# Nanobody substitutions against a Halomonas Fis family regulator

The target is a Fis family transcriptional regulator from Halomonas, possibly a single domain of it.

Target sequence: MIAKKERGKMERRLTASLTHACEQAKPVLPGFSWLTHEADYQRFPESLVVTWVFDTHPNLANALKGDARQYIEDLTAEALAEAGLDVGDISRHLDFDSEEACQREHGGDWQRRLRTKPTRH

Starting nanobody, numbered sequentially along the chain: QLQLVESGGGLVQAGGSLRLSCTASGSTYRIGWFRQGPGKEREFVAVIRVSTGKTYYVDSVKGRFTISRDNAKNTLYLQMNSLKSEDTAVYYCAAYQTRPNLTIYWGKGTRVTVSS

The two are predicted to dock like this:
């Protein structure tokens, strides 16, 4: 749980630190496009999810395993630490998606697609 | 401004080895190697997180290349073994400093040519 008066400050810190993760990942991870985060500040940080979006399913599939997965976990954990958060199991705070899937299932409408994604508990 | 100076490139036969070096003029947060082959775009090779020593490699070099760092000399290395003709490229050292601008700093590159 985070106090109402501190929520805006936390959101700005998360946005800044996750922008750092995004910029570090773009030249390294094939097909990586962008990332976004969602949080319910009444269940924070347990509800925090960072979604990593790739262009195609093959590139997403490669990112889910091996060294690429570890790199994503490391960058995400570093970004959260930069924002002042130390979470236990980083994998509980990650989600993955693709532009290809969004195009196929929602016609490229990310607002609609992201609304169907639950925050983590 | 962070300066990165590469060395160690050259001509080597397939199956051979080379070790590249990159000396940084200041502290780095994450530092690594990229390469650009003839007619190709620049591609990622390997990176190391300075404070933890954690590494990540592109699949095509995994098991053949080793990235490492000498903290005392502020020097990054790339040990390249079992070289193949497709490894022919200009190799660039690249780094982020800790803050605040997140600009990637690039070296001028060192050329590696792998002949059969």

All structures here are predictions, and every change in binding is computed from them rather than measured.

## Candidate 1: Y56→R

Arginine replaces binder Y56, which rests against target V28, L29, D67, A68 and Y71. The result is a large predicted loss, and the starting design remains the running best. The variant cannot be placed reliably on the target. A flexible, charged chain is probably a poor substitute for a ring on this largely nonpolar patch.

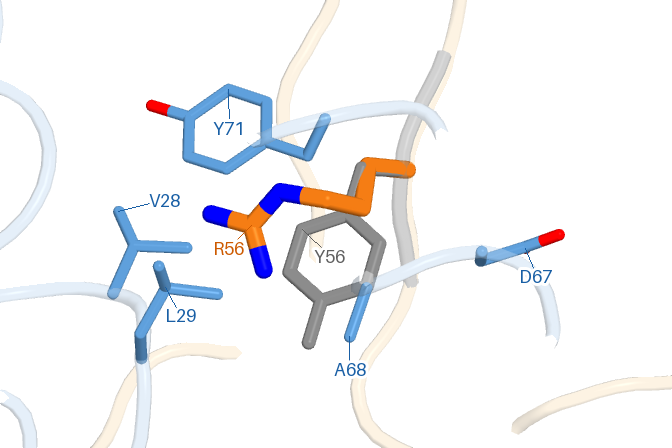
Y56→R overlaid on the earlier pose, with the old side chain gray, the new one orange, and target V28, L29, D67, A68 and Y71 blue. Throughout, dashed lines are the polar contacts of just the one model drawn; a bond that most other predictions lack is treated as absent in the text.

## Candidate 2: Y56→V

The same tyrosine, lying across the patch between target V28 and Y71, becomes valine. This is predicted to destabilize the complex severely and is not kept. No dependable binding geometry emerges. Valine is nonpolar, but may be too short to cover the surface that the ring spans.

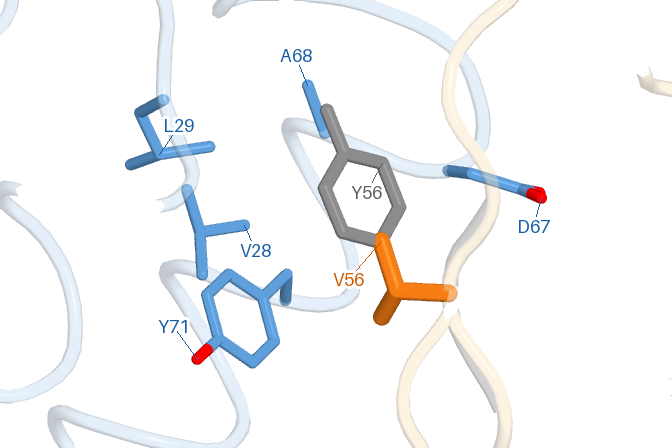
Y56→V overlaid on the earlier pose, beside target V28, L29, D67, A68 and Y71.

## Candidate 3: K54→M

Binder K54 forms a salt bridge with target D74, and methionine offers similar length without the charge. A predicted loss follows, so lysine stays. M54 still lies against D74, and binder R30 picks up a salt bridge to that aspartate. Apparently neither makes up for the original ion pair.

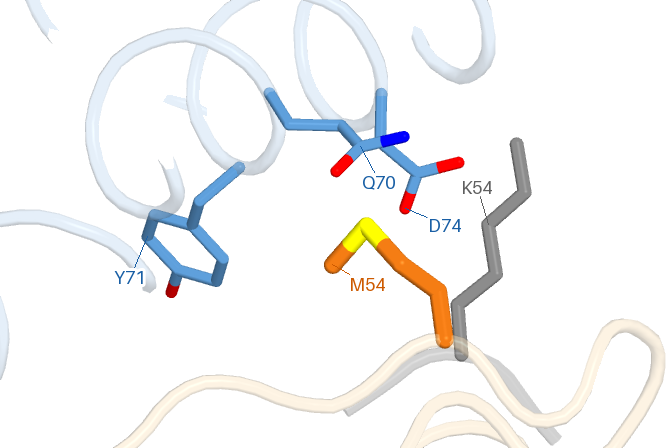
K54→M with target Q70, Y71 and D74.

## Candidate 4: Y56→M

Methionine takes the place of binder Y56, whose neighbors include target V28, L29 and Y71. The predicted loss is large, and the running best stands. With the variant's placement uncertain, new contacts cannot be assigned. A long nonpolar chain seems unable to stand in for a flat, rigid ring.

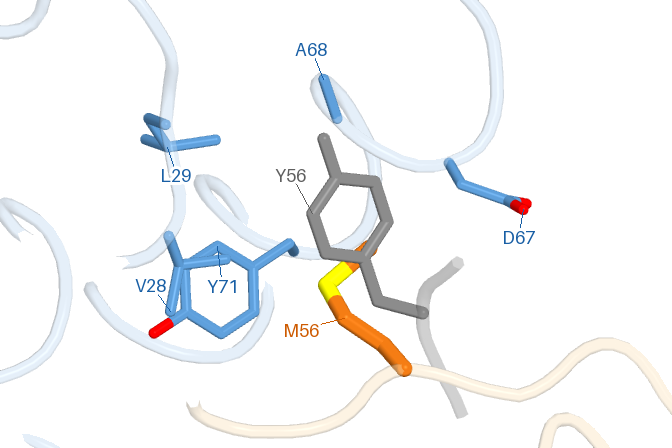
Y56→M with target V28, L29, D67, A68 and Y71.

## Candidate 5: L102→P

Binder L102, in the third antigen-binding loop, touches target H20 and is changed to proline. The substitution is predicted to stabilize the complex and enters the running best. P102 keeps the H20 contact, while binder Y29 gains a hydrogen bond to target E82. Since proline restricts the backbone, the benefit may come from holding the loop in a suitable shape.

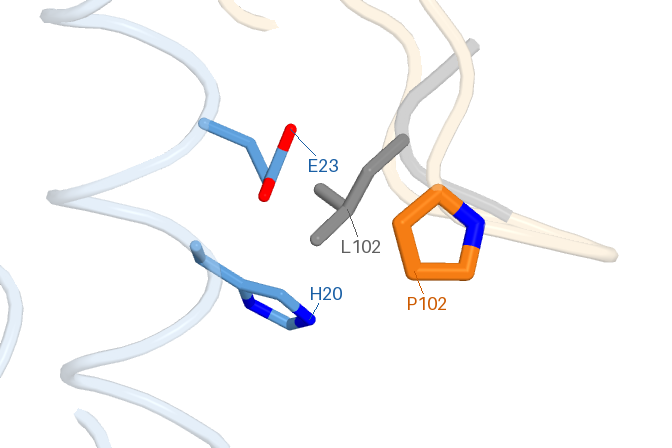
L102→P with target H20 and E23.

## Candidate 6: Y56→E

Glutamate replaces binder Y56, which contacts target D67 as well as the nonpolar residues around it. This brings a large predicted loss and is dropped. The model finds no convincing arrangement for the pair. Beyond removing the ring, the substitution would probably put a negative charge uncomfortably near D67.

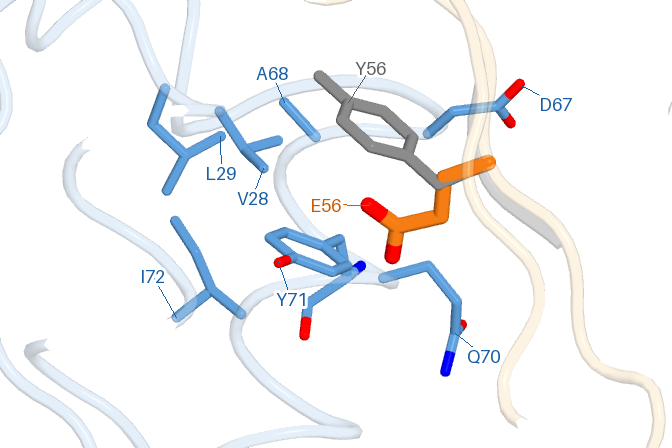
Y56→E overlaid on the earlier pose, among target V28, L29, D67, A68, Q70, Y71 and I72.

## Candidate 7: R49→K

Binder R49 lies against target E78 and forms a salt bridge with it. Exchanging it for lysine gives a predicted gain, and the running best now carries K49 with P102. Lysine preserves both interactions. Elsewhere, binder F34 meets target V28 and binder K54 settles against target D74, although binder Y29 loses its bond to target E82. The smaller charged group may let neighboring residues fit more closely.

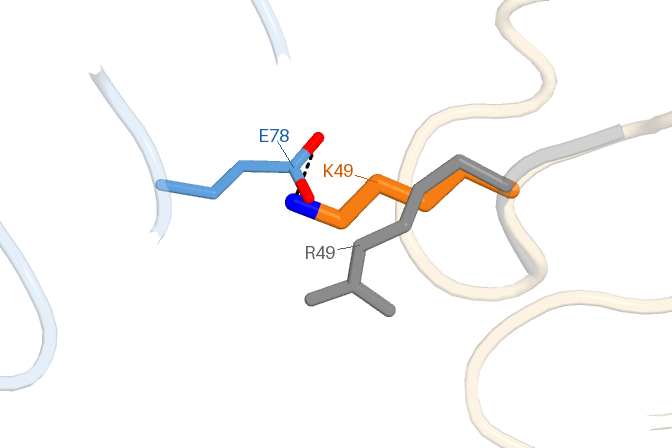
R49→K with target E78.

## Candidate 8: R30→N

Binder R30 has a hydrogen bond to target Q24, a contact with target Y71 and a salt bridge to target E78. Asparagine here is predicted to destabilize the complex greatly, so arginine is retained. N30 makes no consistent contact, and the binder shifts, with its Y29 losing a hydrogen bond to E78. Asparagine is likely too short to reach the target.

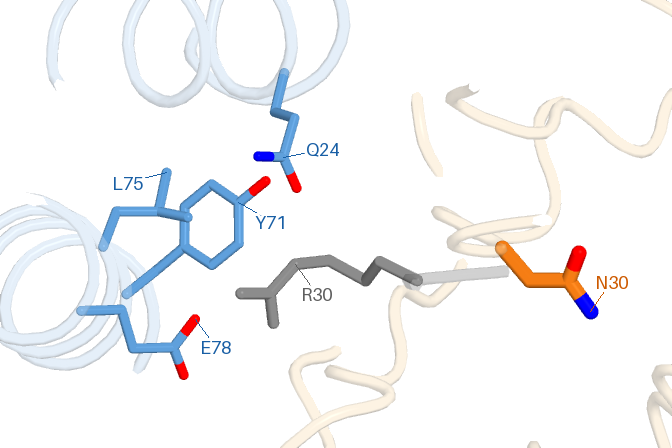
R30→N with target Q24, Y71, L75 and E78.

## Candidate 9: Y96→H

Histidine replaces binder Y96, which sits against target H20 and Q24, a helical turn apart. A large predicted loss leaves the running best unchanged. H96 keeps only Q24, and binder Y29 loses its own contact with that residue. The smaller, more polar ring probably covers the helix less well.

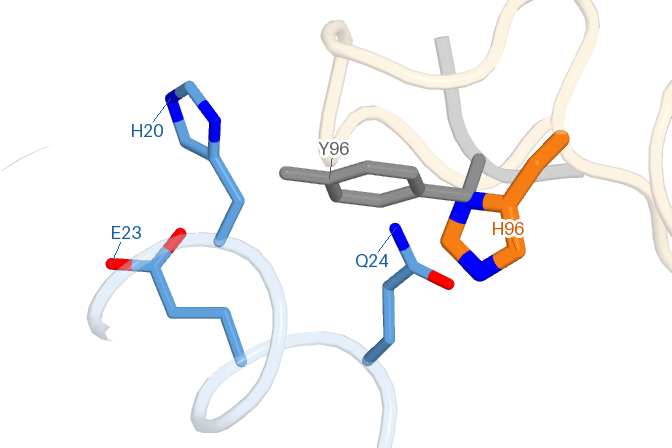
Y96→H with target H20, E23 and Q24.

## Candidate 10: Y96→R

The tyrosine against target H20 and Q24 now becomes arginine. Again the predicted loss is large, and the substitution is set aside. R96 touches Q24 alone, while binder Y29, R30 and F34 lose packing contacts. Length without a broad nonpolar face appears insufficient.

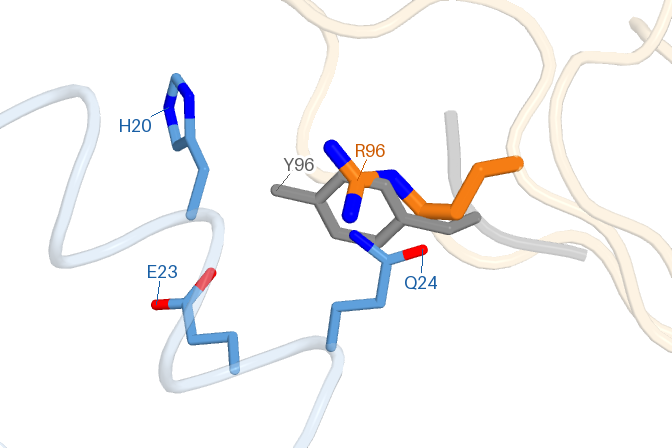
Y96→R with target H20, E23 and Q24.

## Candidate 11: Y96→F

Phenylalanine removes just the hydroxyl from binder Y96, the partner of target H20 and Q24. Predicted binding is essentially unchanged, and the running best keeps tyrosine. F96 retains Q24 and trades H20 for target P27. This suggests that, in this design, the six-membered ring matters much more than the hydroxyl.

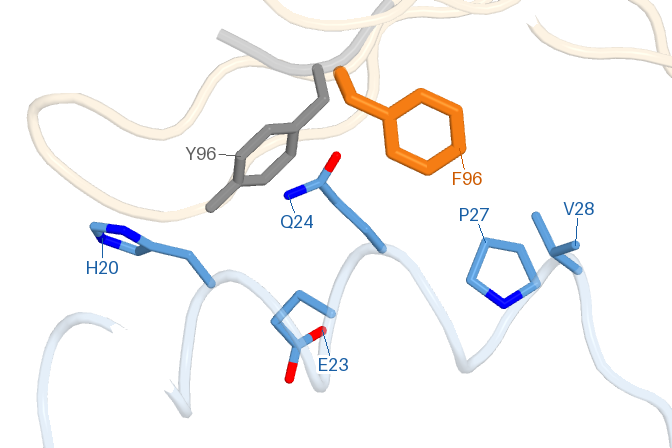
Y96→F with target H20, E23, Q24, P27 and V28.

## Candidate 12: R30→L

Leucine replaces binder R30, which links target Q24, Y71 and E78. The substitution is predicted to destabilize the complex strongly and is not carried forward. L30 finds no lasting partner, and binder Y56 moves from target V28 and A68 toward Q70 and D74. Leucine plausibly lacks both the reach and the hydrogen-bonding tip that this position uses.

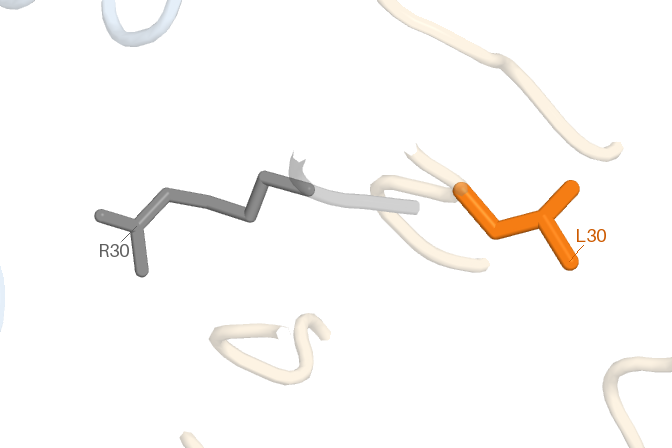
R30→L with the old binder overlaid on the new pose and no target residue near enough to draw.

## Candidate 13: K54→S

Binder K54, now both resting on target D74 and salt-bridged to it, is shortened to serine. The outcome is a large predicted loss, so lysine remains. S54 only grazes D74. Methionine, which kept the packing, cost less in an earlier background, hinting that length and charge both contribute.

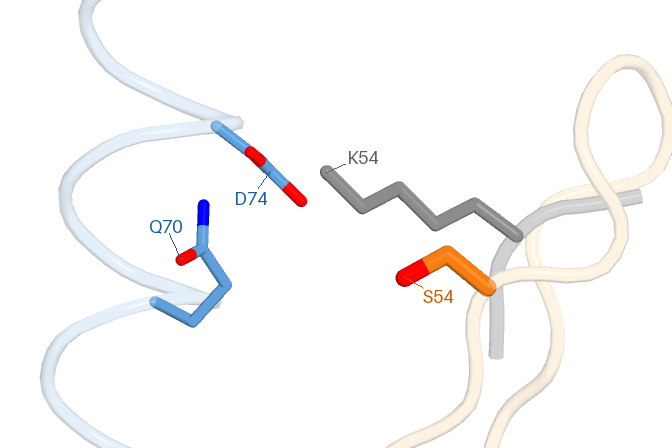
K54→S with target Q70 and D74.

## Candidate 14: Y96→N

Asparagine is substituted for binder Y96 at its contact with target H20 and Q24. With a large predicted loss, it does not displace the running best. N96 scarcely reaches Q24, and binder Y29 and R30 also lose their interactions with that residue. Removing the ring seems to loosen the whole cluster around it.

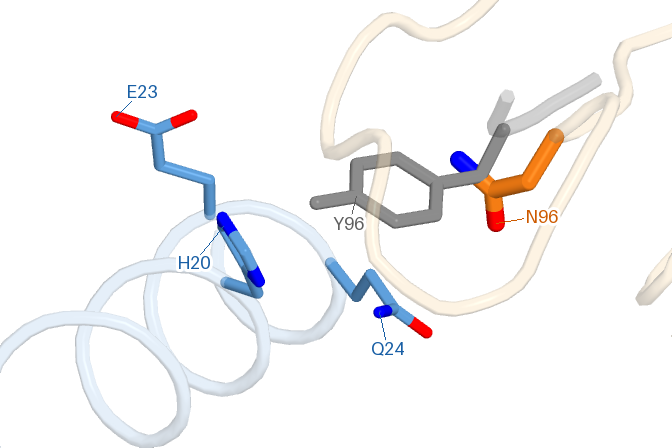
Y96→N with target H20, E23 and Q24.

## Candidate 15: R30→Q

Glutamine replaces binder R30, which hydrogen-bonds to target Q24, touches Y71 and pairs with E78. This is a predicted gain, and Q30 joins K49 and P102 in the running best.

The salt bridge is gone, but Q30 lies against both Q24 and Y71, hydrogen-bonding to the Q24 backbone and to Y71. Binder K49 adds a hydrogen bond to Q24 and a contact with target L75, and binder Y29 switches its hydrogen bond from target E78 to E82. Glutamine is one methylene longer than asparagine and, unlike leucine, ends in a polar group. Reach and hydrogen bonding therefore appear to matter more here than positive charge.

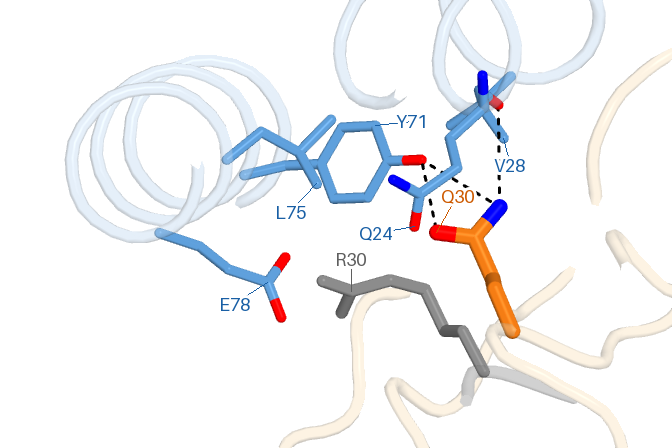
R30→Q with target Q24, V28, Y71, L75 and E78.

## Candidate 16: Y96→N alongside Q30

In the new running best, binder Y96 contacts target H20, E23 and Q24 and hydrogen-bonds to H20. Asparagine in this setting is predicted to destabilize the complex sharply and is discarded. N96 merely brushes Q24, and binder Q30 stops packing against it. The rearranged interface seems to depend on the ring as the earlier one did.

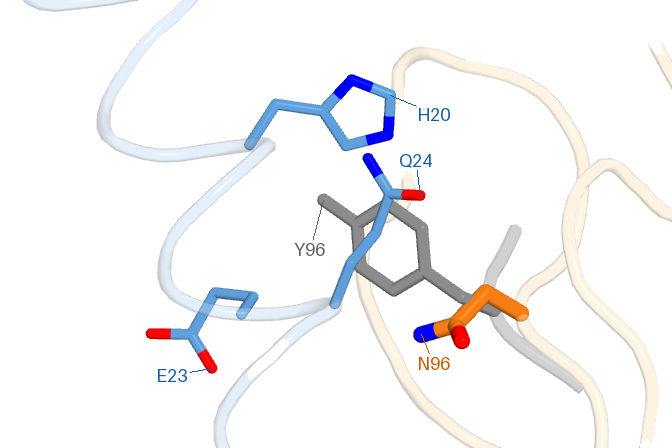
Y96→N in the Q30 design, with target H20, E23 and Q24.

## Candidate 17: Y96→I

Isoleucine replaces binder Y96 along target H20, E23 and Q24. There is a predicted loss, milder than with asparagine, and tyrosine stays. I96 contacts target P27 instead, while binder Y29 and T98 make new contacts with H20. Nonpolar bulk may recover part of the ring's contribution, though the branched chain does not cover the same surface.

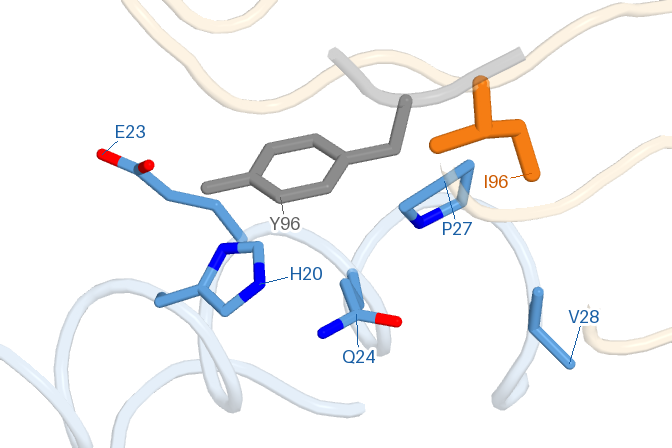
Y96→I with target H20, E23, Q24, P27 and V28.

## Candidate 18: Y96→R alongside Q30

Binder Y96, which touches the acidic target E23 as well as H20 and Q24, becomes arginine. The predicted loss is large, and the running best holds. R96 makes only a hydrogen bond to the E23 backbone, with no salt bridge. That bond is probably poor compensation for the lost ring packing.

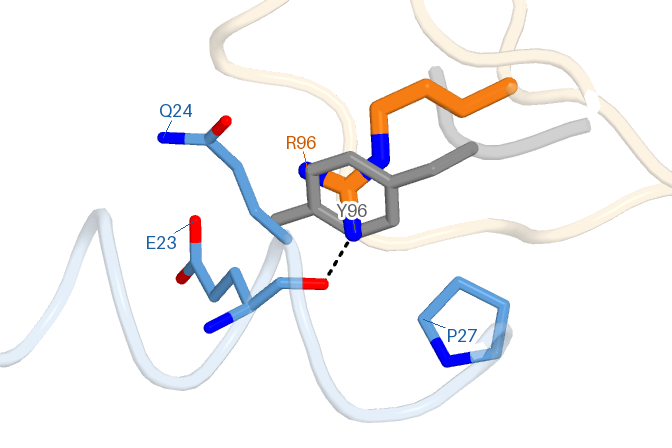
Y96→R with the old binder overlaid on the new pose, beside target E23, Q24 and P27.

## Candidate 19: Y56→L

Binder Y56 now lies against target Q70, Y71 and D74 and hydrogen-bonds to D74. Leucine in its place is predicted to destabilize the complex greatly and is not adopted. L56 touches target D67 and Y71 but cannot form the hydrogen bond, and neighboring binder Y57 loses its backbone bond to D67. As with valine and methionine, nonpolar character alone seems inadequate.

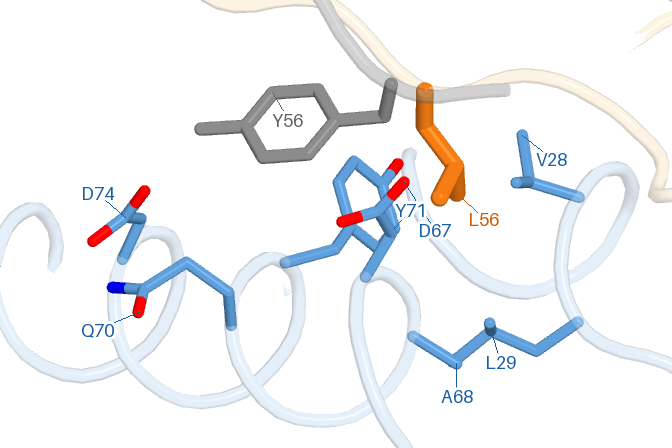
Y56→L with target V28, L29, D67, A68, Q70, Y71 and D74.

## The design with R30→Q, R49→K and L102→P

Candidate 15 is the best overall. Its three substitutions together give a large predicted gain over the start, and its interface is modelled with confidence.

Final sequence: QLQLVESGGGLVQAGGSLRLSCTASGSTYQIGWFRQGPGKEREFVAVIKVSTGKTYYVDSVKGRFTISRDNAKNTLYLQMNSLKSEDTAVYYCAAYQTRPNPTIYWGKGTRVTVSS

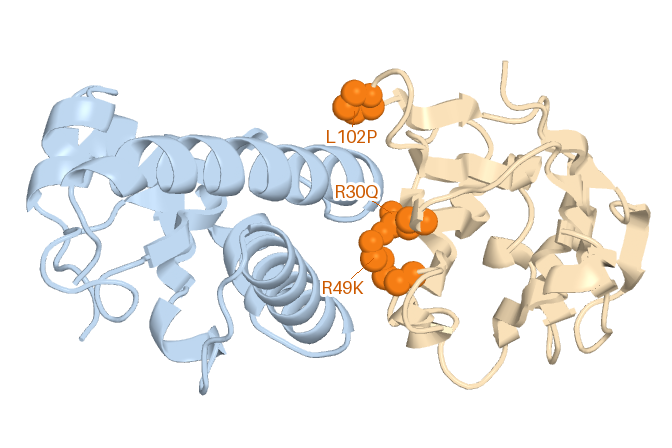
The whole final complex, with the target pale blue, the binder pale orange, and the side chains from R30→Q, R49→K and L102→P as orange spheres.

## What this target wants from a binder

The predictions favor two aromatic anchors against the target's helices. Binder position 56 prefers tyrosine beside target Y71, although no candidate separates the role of its ring from that of its hydroxyl. Position 96 accepts tyrosine or phenylalanine against target Q24.

Near these anchors, binder position 30 does best with glutamine, a polar side chain long enough to link target Q24 and Y71. Lysines at binder positions 49 and 54 are favored opposite target E78 and D74, respectively, and proline is preferred to leucine at 102, beside target H20. Binder F34, F44, I104 and W106 cover the target's P27 and V28 patch in the final model, but their importance is untested.

The predictions argue against aliphatic or charged replacements at either anchor, histidine or asparagine at 96, asparagine or leucine at 30, and removing the charge at 54, especially with a short side chain.